An exposed helical leucine lay at the heart of the site on this target, the glutaredoxin domain of zebrafish mitochondrial glutaredoxin-related protein 5. The binder was an antibody Fv. Every structure and binding effect described here was computed rather than measured, and should be read as a prediction.

Target sequence: QKNLEEMVKKDKVVVFMKGTPAQPMCGFSNAVVQILRMHGVDNYASYNVLDDQDVRQGIKTFSNWPTIPQVFFNGEFVGGCDILLQMHQSGDLVEELQKLGIRS

Starting antibody: VH: EVQLVESGAEVKKPGSSVKVSCKASGDVFPAYYTSWVRQAPGQGLEWMGGIFPLLDIINYAQKFQGRVTITADESTSTAYMELSSLRSEDTAVYYCAREDILAALTLENLDEIEVWGQGTTVTVSS VL: QSALTQPASVSGSLGQSVTISCTGSSSDLGDLILVSWYQQHPGKAPNLMIYDTNRISGVSNRFSGSKSGNTASLTISGLQAEDEADYYCSSEIYNFVFVFGGGTKLTVL

Folding the sequences together gives this model.
């Protein structure tokens, strides 16, 4: 749990996913990567939960969210694929990324 | 209550192209993935490709890469599939199908998760 | 990419149960792969029955889907004449890329 607190704060954007941004291992993880790319966010910390079962189970308990992928902004849980997709569709994601100082 | 209506049957000569349209009607919202699936007479289903306009994703099955072009016009809620260099073995029924990605992700409203068009028969006479 | 393997045909008598299998590689049908099942009657579009392991609304509870290892299974209990149709499995193998199994013809005896 303490390691997860540090992991979610490692970068302004942190993604727990199946696979990596270069090679996502499921469609939902890929969709999150694509959404971030479309907003010009190409450099963020990511954790491949397939490499560490303790992280995979721990992050679900930490965020109180049952699925992967999971996205954090400044250490705060934002959502999974469905929430990011809704934010992308609504335009709210642009505002959140501007608050982070990522989209100027 | 989304309905998909495909364009009418086509009879084509070898070497030509066909473009099939798939128009959505009813309460349509933008997080849809549209697939094209064909079925030759007496044969199984064959996925050809699909498009997710919201995310700028277009995918083609390897077998059709280079001959198929899939596009969408969001203003008319219409997807298109164009198959070029037609051969007799391209004779088939061509279906469009739409998956509601939010319904799929939330597993809510499962009765609305996927809708199919009626199919478009394309006949290529040798 | 690897094909999904289904038996070409299965049969069962009225009231019996049948199971239709769908097998593939771990990349085509493994733990991370979403598998769906479709029913198709002659002359009609395919009808989605099972999405992953979830039964679509309006589909009889006689239909159930399961997955274990690299095998997905569709079980139809209490066979009725109208269950006679072609059945297909489908996988989302990568990034909104799909593949269908070869299909299984179910005959109700």
């Amino acid at each position: 749990q303490k390691n997860l607190e540090e992991m979610v704060k490692k970068d302004k954007v942190v993604v727990f996913m199946k696979g990596t941004p270069a090679q996502p291992m499921c469609g939902f993880s890929n969709a999150v990567v694509q959404i971030l790319r479309m907003h010009g966010v190409d450099n963020y910390a990511s954790y491949n939960v397939l490499d560490d079962q303790d992280v995979r189970q721990g992050i679900k308990t930490f965020s109180n969210w049952p699925t992967i992928p999971q996205v954090f902004f400044n250490g705060e849980f934002v959502g999974g694929c469905d929430i990011l997709l809704q934010m992308h569709q609504s335009g709210d994601l642009v505002e959140e990324l501007q608050k982070l100082g990522i989209r100027s | 209550e989304v309905q998909l209506v495909e364009s009418g049957a086509e009879v084509k000569k070898p070497g030509s192209s066909v473009k099939v349209s798939c128009k959505a009607s009813g309460d349509v919202f933008p997080a849809y993935y549209t697939s094209w699936v064909r079925q030759a007479p007496g044969q199984g289903l064959e996925w050809m490709g699909g498009i997710f306009p919201l995310l700028d994703i277009i995918n083609y099955a390897q077998k059709f890469q280079g001959r198929v072009t899939i596009t969408a016009d969001e203003s008319t809620s219409t997807a298109y599939m164009e198959l070029s260099s037609l051969r007799s073995e391209d004779t088939a029924v061509y279906y469009c199908a739409r998956e509601d990605i939010l319904a799929a992700l939330t597993l809510e409203n499962l009765d609305e998760i996927e809708v199919w068009g009626q199919g478009t028969t394309v006949t290529v006479s040798s | 990419q690897s094909a999904l393997t289904q038996p070409a045909s299965v049969s069962g008598s009225l009231g019996q149960s049948v199971t239709i299998s769908c097998t593939g590689s771990s990349s085509d049908l493994g733990d991370l792969i979403l598998v769906s099942w479709y029913q198709q009657h002659p002359g009609k579009a395919p009808n989605l029955m099972i999405y992953d392991t979830n039964r679509i609304s309006g589909v009889s509870n006689r239909f159930s889907g399961s997955k274990s290892g690299n095998t997905a299974s569709l079980t139809i209990s209490g066979l009725q004449a109208e269950d006679e149709a072609d059945y297909y499995c489908s996988s989302e193998i990568y990034n909104f890329v799909f593949v269908f199994g070869g299909g299984t013809k179910l005959t109700v005896l």

Numbering runs sequentially along each chain, not by an antibody scheme. Binder residues carry a VH or VL label, and unlabelled ones belong to the target.

That leucine, Leu85, initially met VH Leu54 and VH Leu55 from CDR-H2, and VH Ile101 and VH Leu102 from CDR-H3. Each design was made from, and compared with, the best one so far, called the parent.

The first design put methionine in place of VH Leu54 and histidine in place of VL Phe96 in CDR-L3. The leucine had touched Leu85, His88 and Gln89, while the phenylalanine grazed Gly27. Predicted affinity held steady, and the parent stayed. Methionine lost Leu85 and a backbone hydrogen bond to His88, while histidine bonded to the Gly27 backbone, so losses and gains may have cancelled.

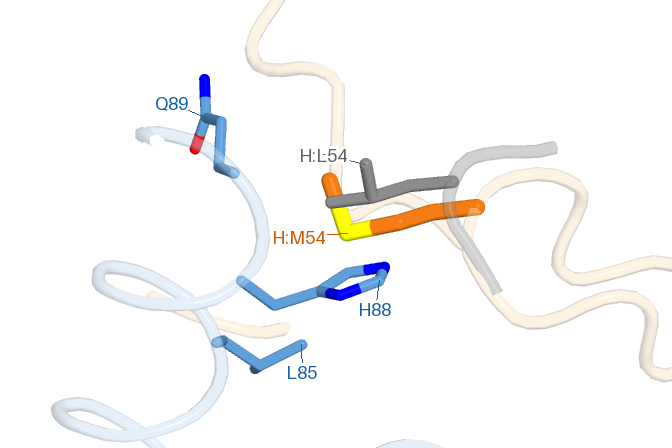
Methionine (orange) in place of VH Leu54 (gray), with target residues Leu85, His88 and Gln89 in blue. Each close-up shows one of several predicted models, with close polar atoms joined by dashes; a bond that most other predictions lack is treated as absent in the text.

Next came isoleucine in place of VH Phe52, a CDR-H2 residue that only brushed Leu85. Predicted affinity fell sharply, and no reliable bound arrangement emerged. So faint a contact hardly explained the loss; the ring may have supported its own loop.

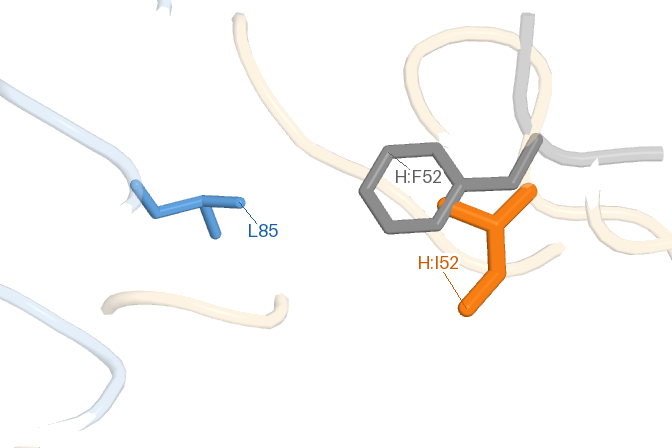
Isoleucine in place of VH Phe52, beside Leu85.

Glycine in place of VH Asp56 was paired with serine in place of VL Tyr94. The old residues had skimmed Met38 and Pro24, respectively. This design was expected to be a much weaker binder, and its placement was uncertain. Glycine might have loosened CDR-H2, but the two effects could not be separated.

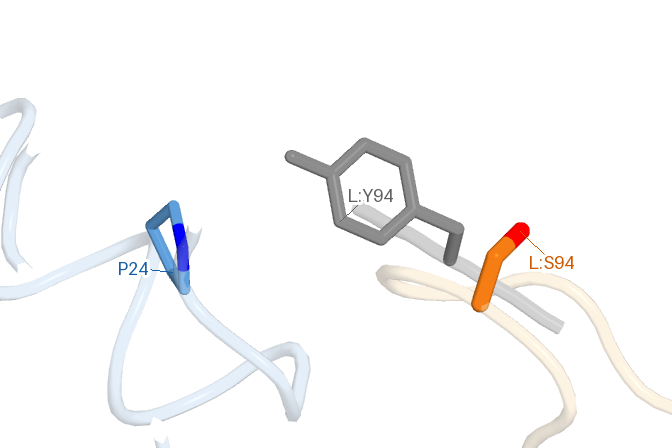
Serine in place of VL Tyr94, beside Pro24.

Another design used phenylalanine in place of VH Leu55 and threonine in place of VL Glu92. The leucine had nestled among Ala31, Ile35, Met38 and Leu85, its backbone bonded to Gln34; the glutamate scarcely reached Gly27. The pair came out far behind in the prediction. No dependable contacts could be read, though a rigid ring may have been too bulky for that hydrophobic patch.

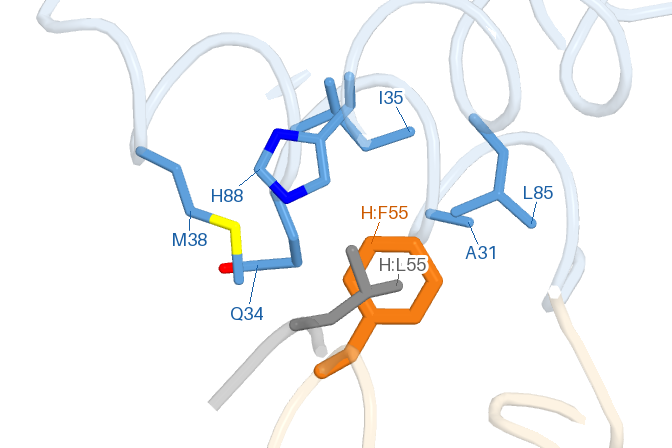
Phenylalanine in place of VH Leu55, with Ala31, Gln34, Ile35, Met38 and Leu85.

Aspartate in place of VH Ile101 and asparagine in place of VH Leu102 came with glutamine in place of VL Asn95. Both VH residues had rested on Leu85, the leucine also on Gln86, while VL Asn95 hydrogen-bonded to Asn30. Predicted affinity dropped steeply, leaving no trustworthy pose. Polar groups shed water at a cost that a leucine surface cannot repay, which plausibly contributed.

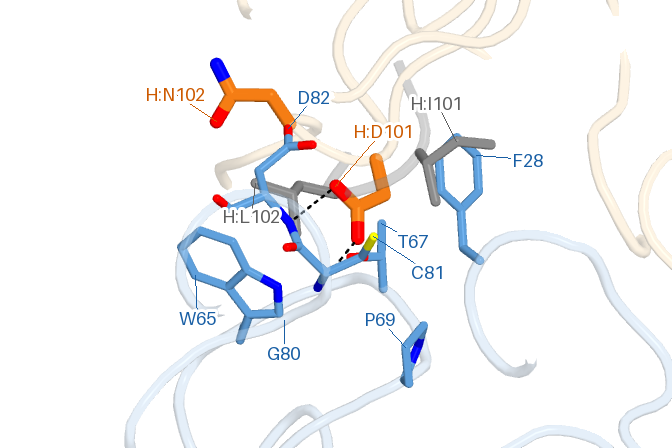
Aspartate in place of VH Ile101 and asparagine in place of VH Leu102, parent overlaid on the new pose, near Phe28, Trp65 and Asp82.

Aspartate in place of VH Pro30, which had lain against Gln89, was then combined with glycine in place of VH Asp56 and serine in place of VL Tyr94, the light contacts of Met38 and Pro24. The design came out behind in the prediction, without a settled pose. The loss was milder than for the latter two edits alone, hinting that the CDR-H1 aspartate helped.

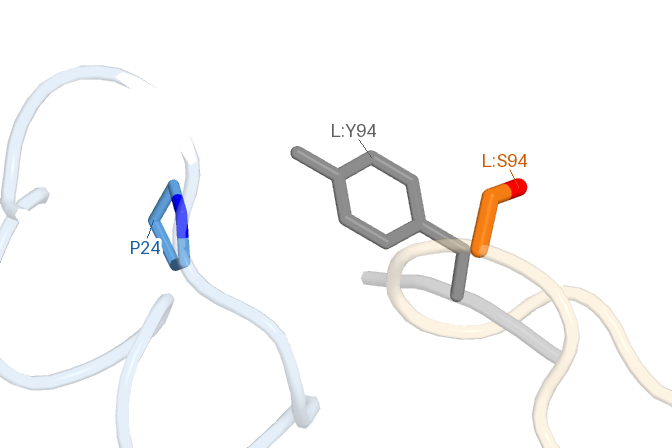
Serine in place of VL Tyr94 in this three-edit design, with Pro24.

Phenylalanine in place of VH Ala31 accompanied glutamine in place of VL Leu32. The alanine had grazed Leu85 and Gln89, and the leucine had leaned on Leu50. Predicted affinity was essentially unchanged, so neither edit was kept. The ring covered Leu85, Gln86 and Gln89, but glutamine made only glancing contacts, and VH Leu54 lost its His88 hydrogen bond and Gln89 contact. Packing seemed merely to have been redistributed.

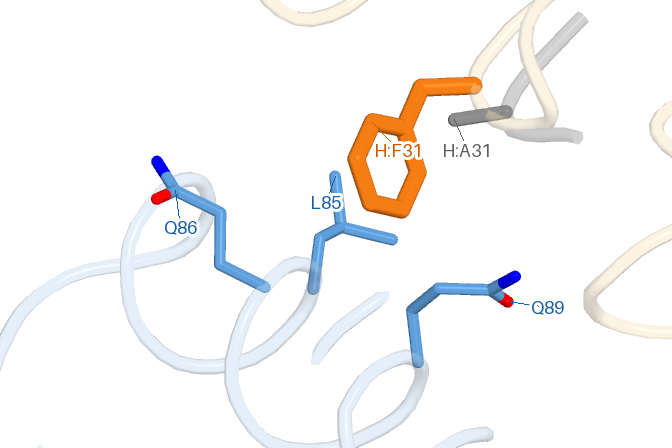
Phenylalanine in place of VH Ala31, with Leu85, Gln86 and Gln89.

The next design had phenylalanine in place of VH Leu54, histidine in place of VH Leu55 and tryptophan in place of VL Leu32. The VH leucines had spanned the surface from Ile35 and Met38 to Leu85 and His88; the VL leucine had met Leu50. A far weaker binder was expected, with no clear bound position. The rings may have crowded the interface, and histidine brought polarity to a greasy patch.

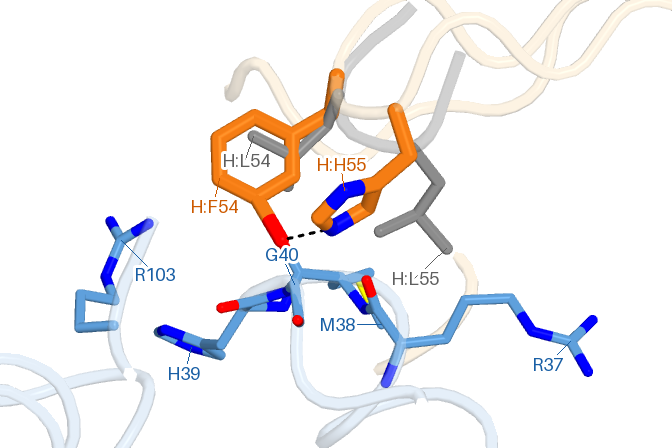
Phenylalanine in place of VH Leu54 and histidine in place of VH Leu55, parent overlaid on the new pose, near Arg37, Met38 and His39.

In CDR-H3, glutamate went in place of VH Leu102 and threonine in place of VH Leu105. The former leucine had contacted Leu85 and Gln86, the latter Phe28, Cys81 and Asp82. Predicted affinity fell a long way, and the antibody could not be placed reliably. Lost hydrophobic cover was a likely cause, perhaps worsened by negative charge near Asp82.

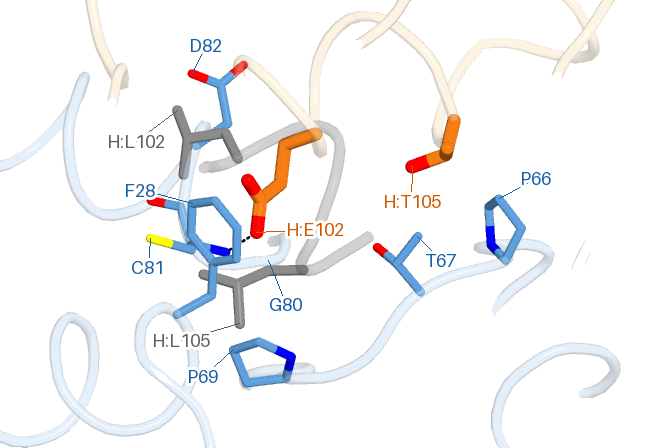
Glutamate in place of VH Leu102 and threonine in place of VH Leu105, parent overlaid on the new pose, near Phe28, Cys81 and Asp82.

Tyrosine in place of VH Leu102 was tried with glutamate in place of VL Ile33 and tryptophan in place of VL Phe96. The leucine had touched Leu85 and Gln86, the CDR-L1 isoleucine had no regular partner, and the phenylalanine had brushed Gly27. This design came out far ahead in the prediction and became the parent.

Tyrosine kept the old packing, reached Gln89, and hydrogen-bonded to both Gln89 and the Gln86 backbone. A ring tipped with a hydroxyl plausibly suited this border between nonpolar and polar surface. Glutamate formed salt bridges with Lys18 and Arg56, and tryptophan lay across Gly27 and Phe28. Nearby, VL Glu92 and VL Asn95 gained bonds to the backbones of Gly27 and Met25, although contacts with His88 and Leu50 were lost. No single edit could claim the gain.

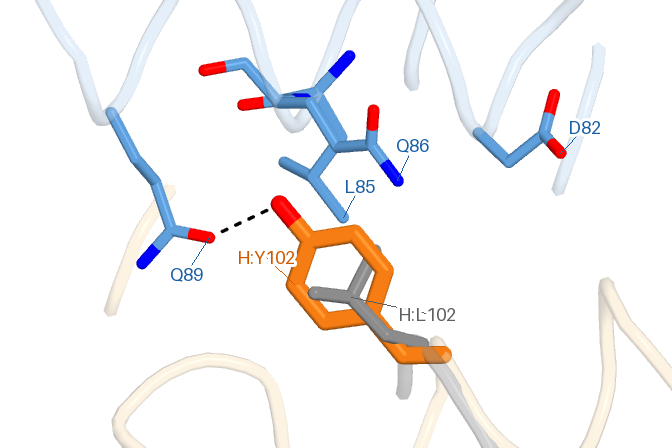
Tyrosine in place of VH Leu102, with Asp82, Leu85, Gln86 and Gln89.

Phenylalanine in place of VL Asn95 and asparagine in place of VL Trp96 followed. The old asparagine had bonded to Met25 and Asn30, and the tryptophan had covered Gly27 and Phe28. The prediction was about level, and the parent remained. Phenylalanine rested on Asn30, which the new asparagine barely reached, and both VL Glu33 salt bridges vanished. Either those bridges and the tryptophan were dispensable, or new VH contacts with Leu85, His88 and Gln89 compensated.

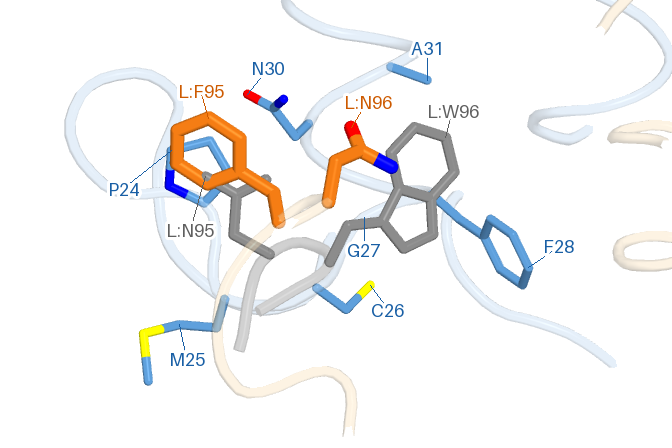
Phenylalanine in place of VL Asn95 and asparagine in place of VL Trp96, with Met25, Gly27, Phe28 and Asn30.

Serine in place of VH Phe29, which had skimmed Gln89, came with leucine in place of VH Tyr102, the partner of Leu85, Gln86 and Gln89. Predicted affinity fell. Serine made no lasting contact, and leucine touched Asp82, Leu85 and Gln86 without the hydrogen bonds. That suggested the tyrosine mattered, though the serine edit and the loss of both VL Glu33 salt bridges clouded the comparison.

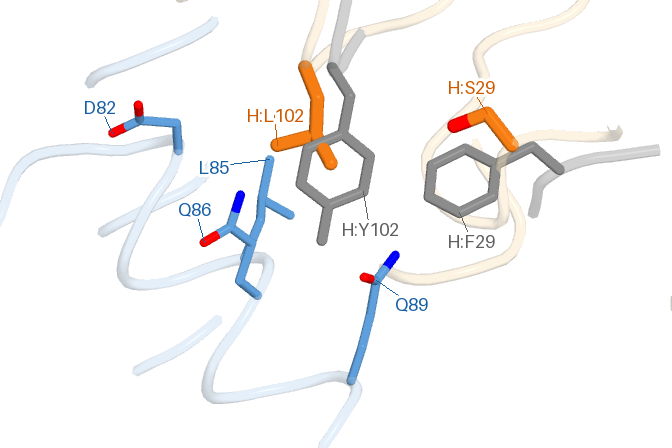
Leucine in place of VH Tyr102 and serine in place of VH Phe29, with Asp82, Leu85, Gln86 and Gln89.

Leucine in place of VH Pro30 was paired with glutamine in place of VH Leu55. The proline now only grazed Gln89, whereas the old leucine sat among Ala31, Gln34, Ile35, Met38 and Leu85. The result was expected to be a much weaker binder and had no convincing pose. Burying an amide there was probably costly; every design that replaced VH Leu55 had fared poorly, though each carried other edits.

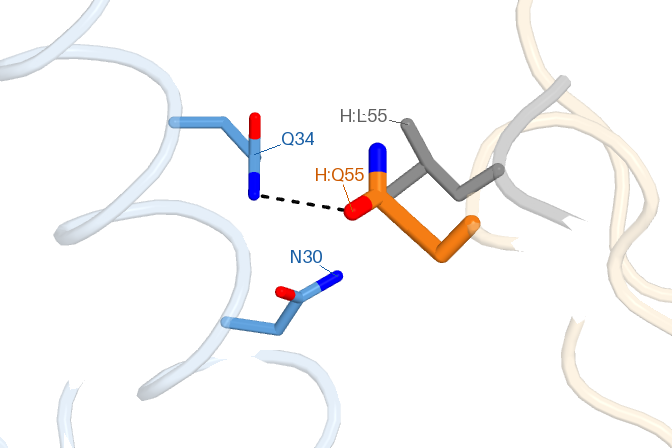
Glutamine in place of VH Leu55, parent overlaid on the new pose, near Asn30 and Gln34.

Aspartate in place of VH Pro30 returned, alongside lysine in place of VH Glu108 in CDR-H3. The proline had brushed Gln89, and the glutamate had no consistent target contact. Predicted affinity rose slightly, and both edits were carried forward. The aspartate's backbone bonded to Gln89, while lysine found no steady partner. VL Trp96 gained Ala31, and VH Leu54 slipped off Leu85. A small loop adjustment or altered charge balance might have been responsible.

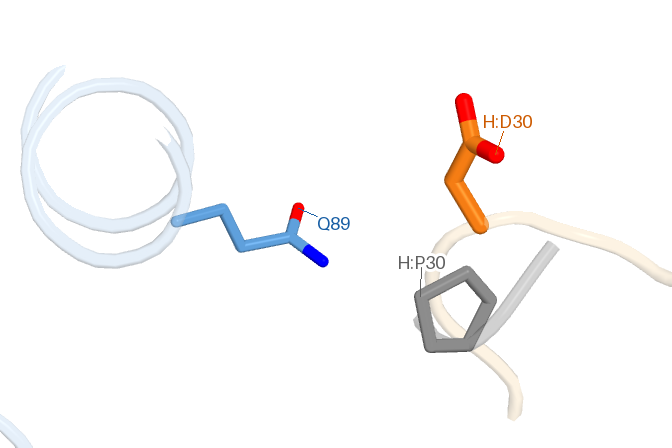
Aspartate in place of VH Pro30, beside Gln89.

Another design combined leucine in place of VH Tyr102 with phenylalanine in place of both VL Tyr94 and VL Trp96. The VH tyrosine had engaged Leu85, Gln86 and Gln89, the VL tyrosine Met25, and the tryptophan Gly27, Phe28 and Ala31. It came out far behind in the prediction. Leucine touched Leu85 and Gln86 without hydrogen bonds, VL Phe94 met Pro24 and Met25, and VL Phe96 held only Gly27. The Lys18 salt bridge also disappeared. Shedding contacts from both chains at once may have left little to compensate.

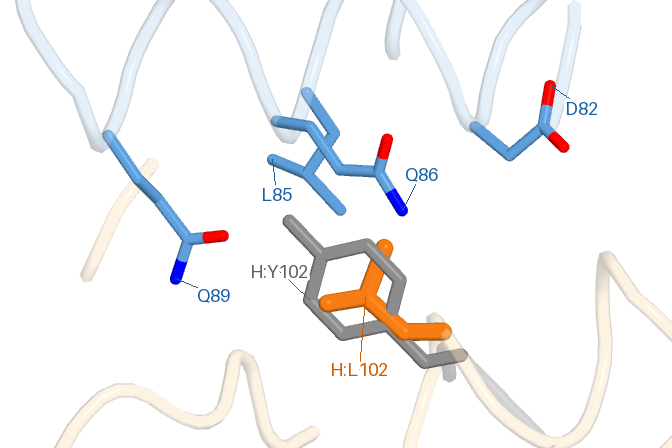
Leucine in place of VH Tyr102, with Asp82, Leu85, Gln86 and Gln89.

Isoleucine in place of VL Tyr94, which had rested against Met25, was tested alone. Predicted affinity hardly moved, and the tyrosine stayed. Isoleucine made the same contact, suggesting that nonpolar bulk sufficed there.

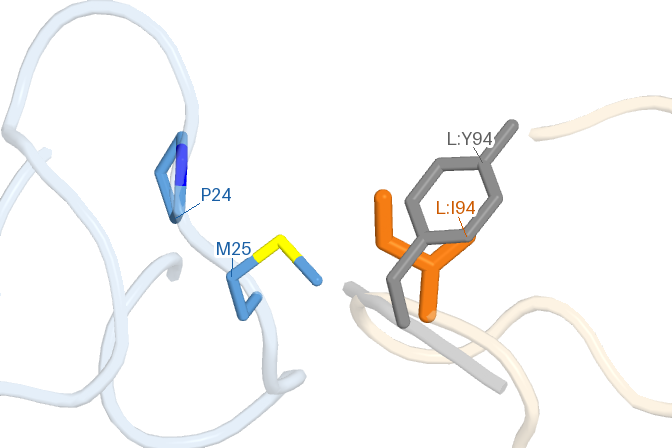
Isoleucine in place of VL Tyr94, with Pro24 and Met25.

Leucine in place of VH Glu99 changed a CDR-H3 residue with no steady target contact. This design was expected to be a stronger binder and was kept. Leucine did not engage the target either, but VH Ile101 gained Phe28, VH Tyr102 gained Asp82, and VH Leu54 regained Leu85. The VH Asp30 bond to Gln89 and the VL Trp96 contact with Ala31 lapsed. The benefit seemed indirect, perhaps because removing a charge at the loop's base let it settle differently.

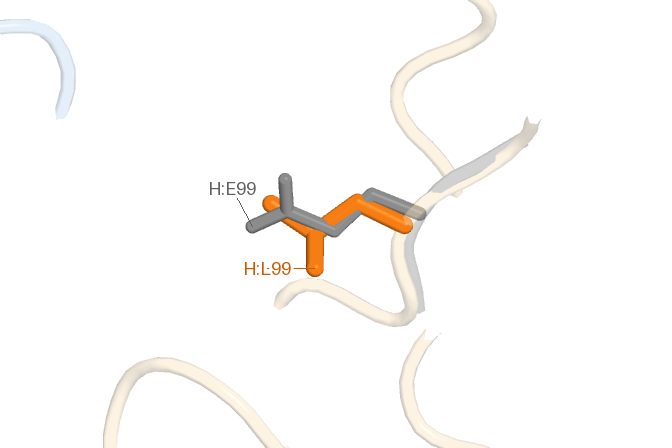
Leucine in place of VH Glu99, with no target residue close enough to draw.

That design was the best overall, far ahead of the start in the prediction and with a confidently modelled interface. It carried VH Asp30, VH Leu99, VH Tyr102, VH Lys108, VL Glu33 and VL Trp96.

Final antibody: VH: EVQLVESGAEVKKPGSSVKVSCKASGDVFDAYYTSWVRQAPGQGLEWMGGIFPLLDIINYAQKFQGRVTITADESTSTAYMELSSLRSEDTAVYYCARLDIYAALTLKNLDEIEVWGQGTTVTVSS VL: QSALTQPASVSGSLGQSVTISCTGSSSDLGDLELVSWYQQHPGKAPNLMIYDTNRISGVSNRFSGSKSGNTASLTISGLQAEDEADYYCSSEIYNWVFVFGGGTKLTVL

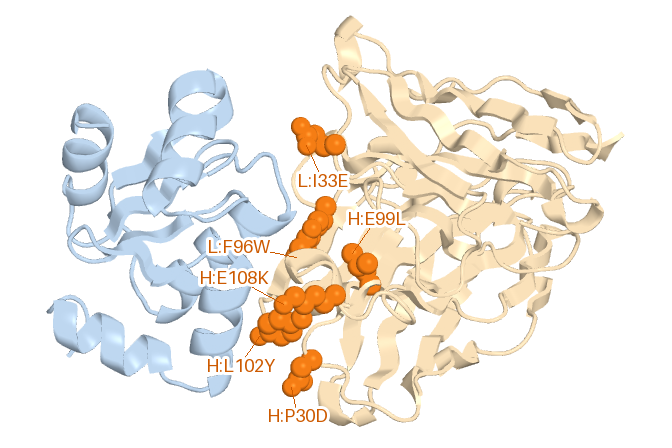
The final complex, with the target pale blue, the binder pale orange and side chains changed from the start as orange spheres.

The predictions favored a hydrophobic core: VH Leu55 among Ala31, Ile35, Met38 and Leu85, VH Leu54 on Leu85, VH Ile101 on Phe28, and VH Leu105 across Phe28, Cys81 and Asp82. At its edge they favored designs with VH Tyr102, which could cover Leu85 while hydrogen-bonding to Gln86 and Gln89. Behind the interface, VH Leu99 was preferred to glutamate, the only gain traced to a single edit.

The VL side appeared more forgiving. The best design set VL Trp96 over Gly27 and Phe28, bonded VL Glu92 and VL Asn95 to the target's backbone, and paired VL Glu33 with Lys18, yet a design without the tryptophan or salt bridge drew level. Either tyrosine or isoleucine served against Met25.

The predictions disfavored designs with rings or polar groups in place of VH Leu55, or with small polar or acidic residues in place of the CDR-H3 hydrophobic contacts. They also argued against treating a lightly touching residue such as VH Phe52 as expendable.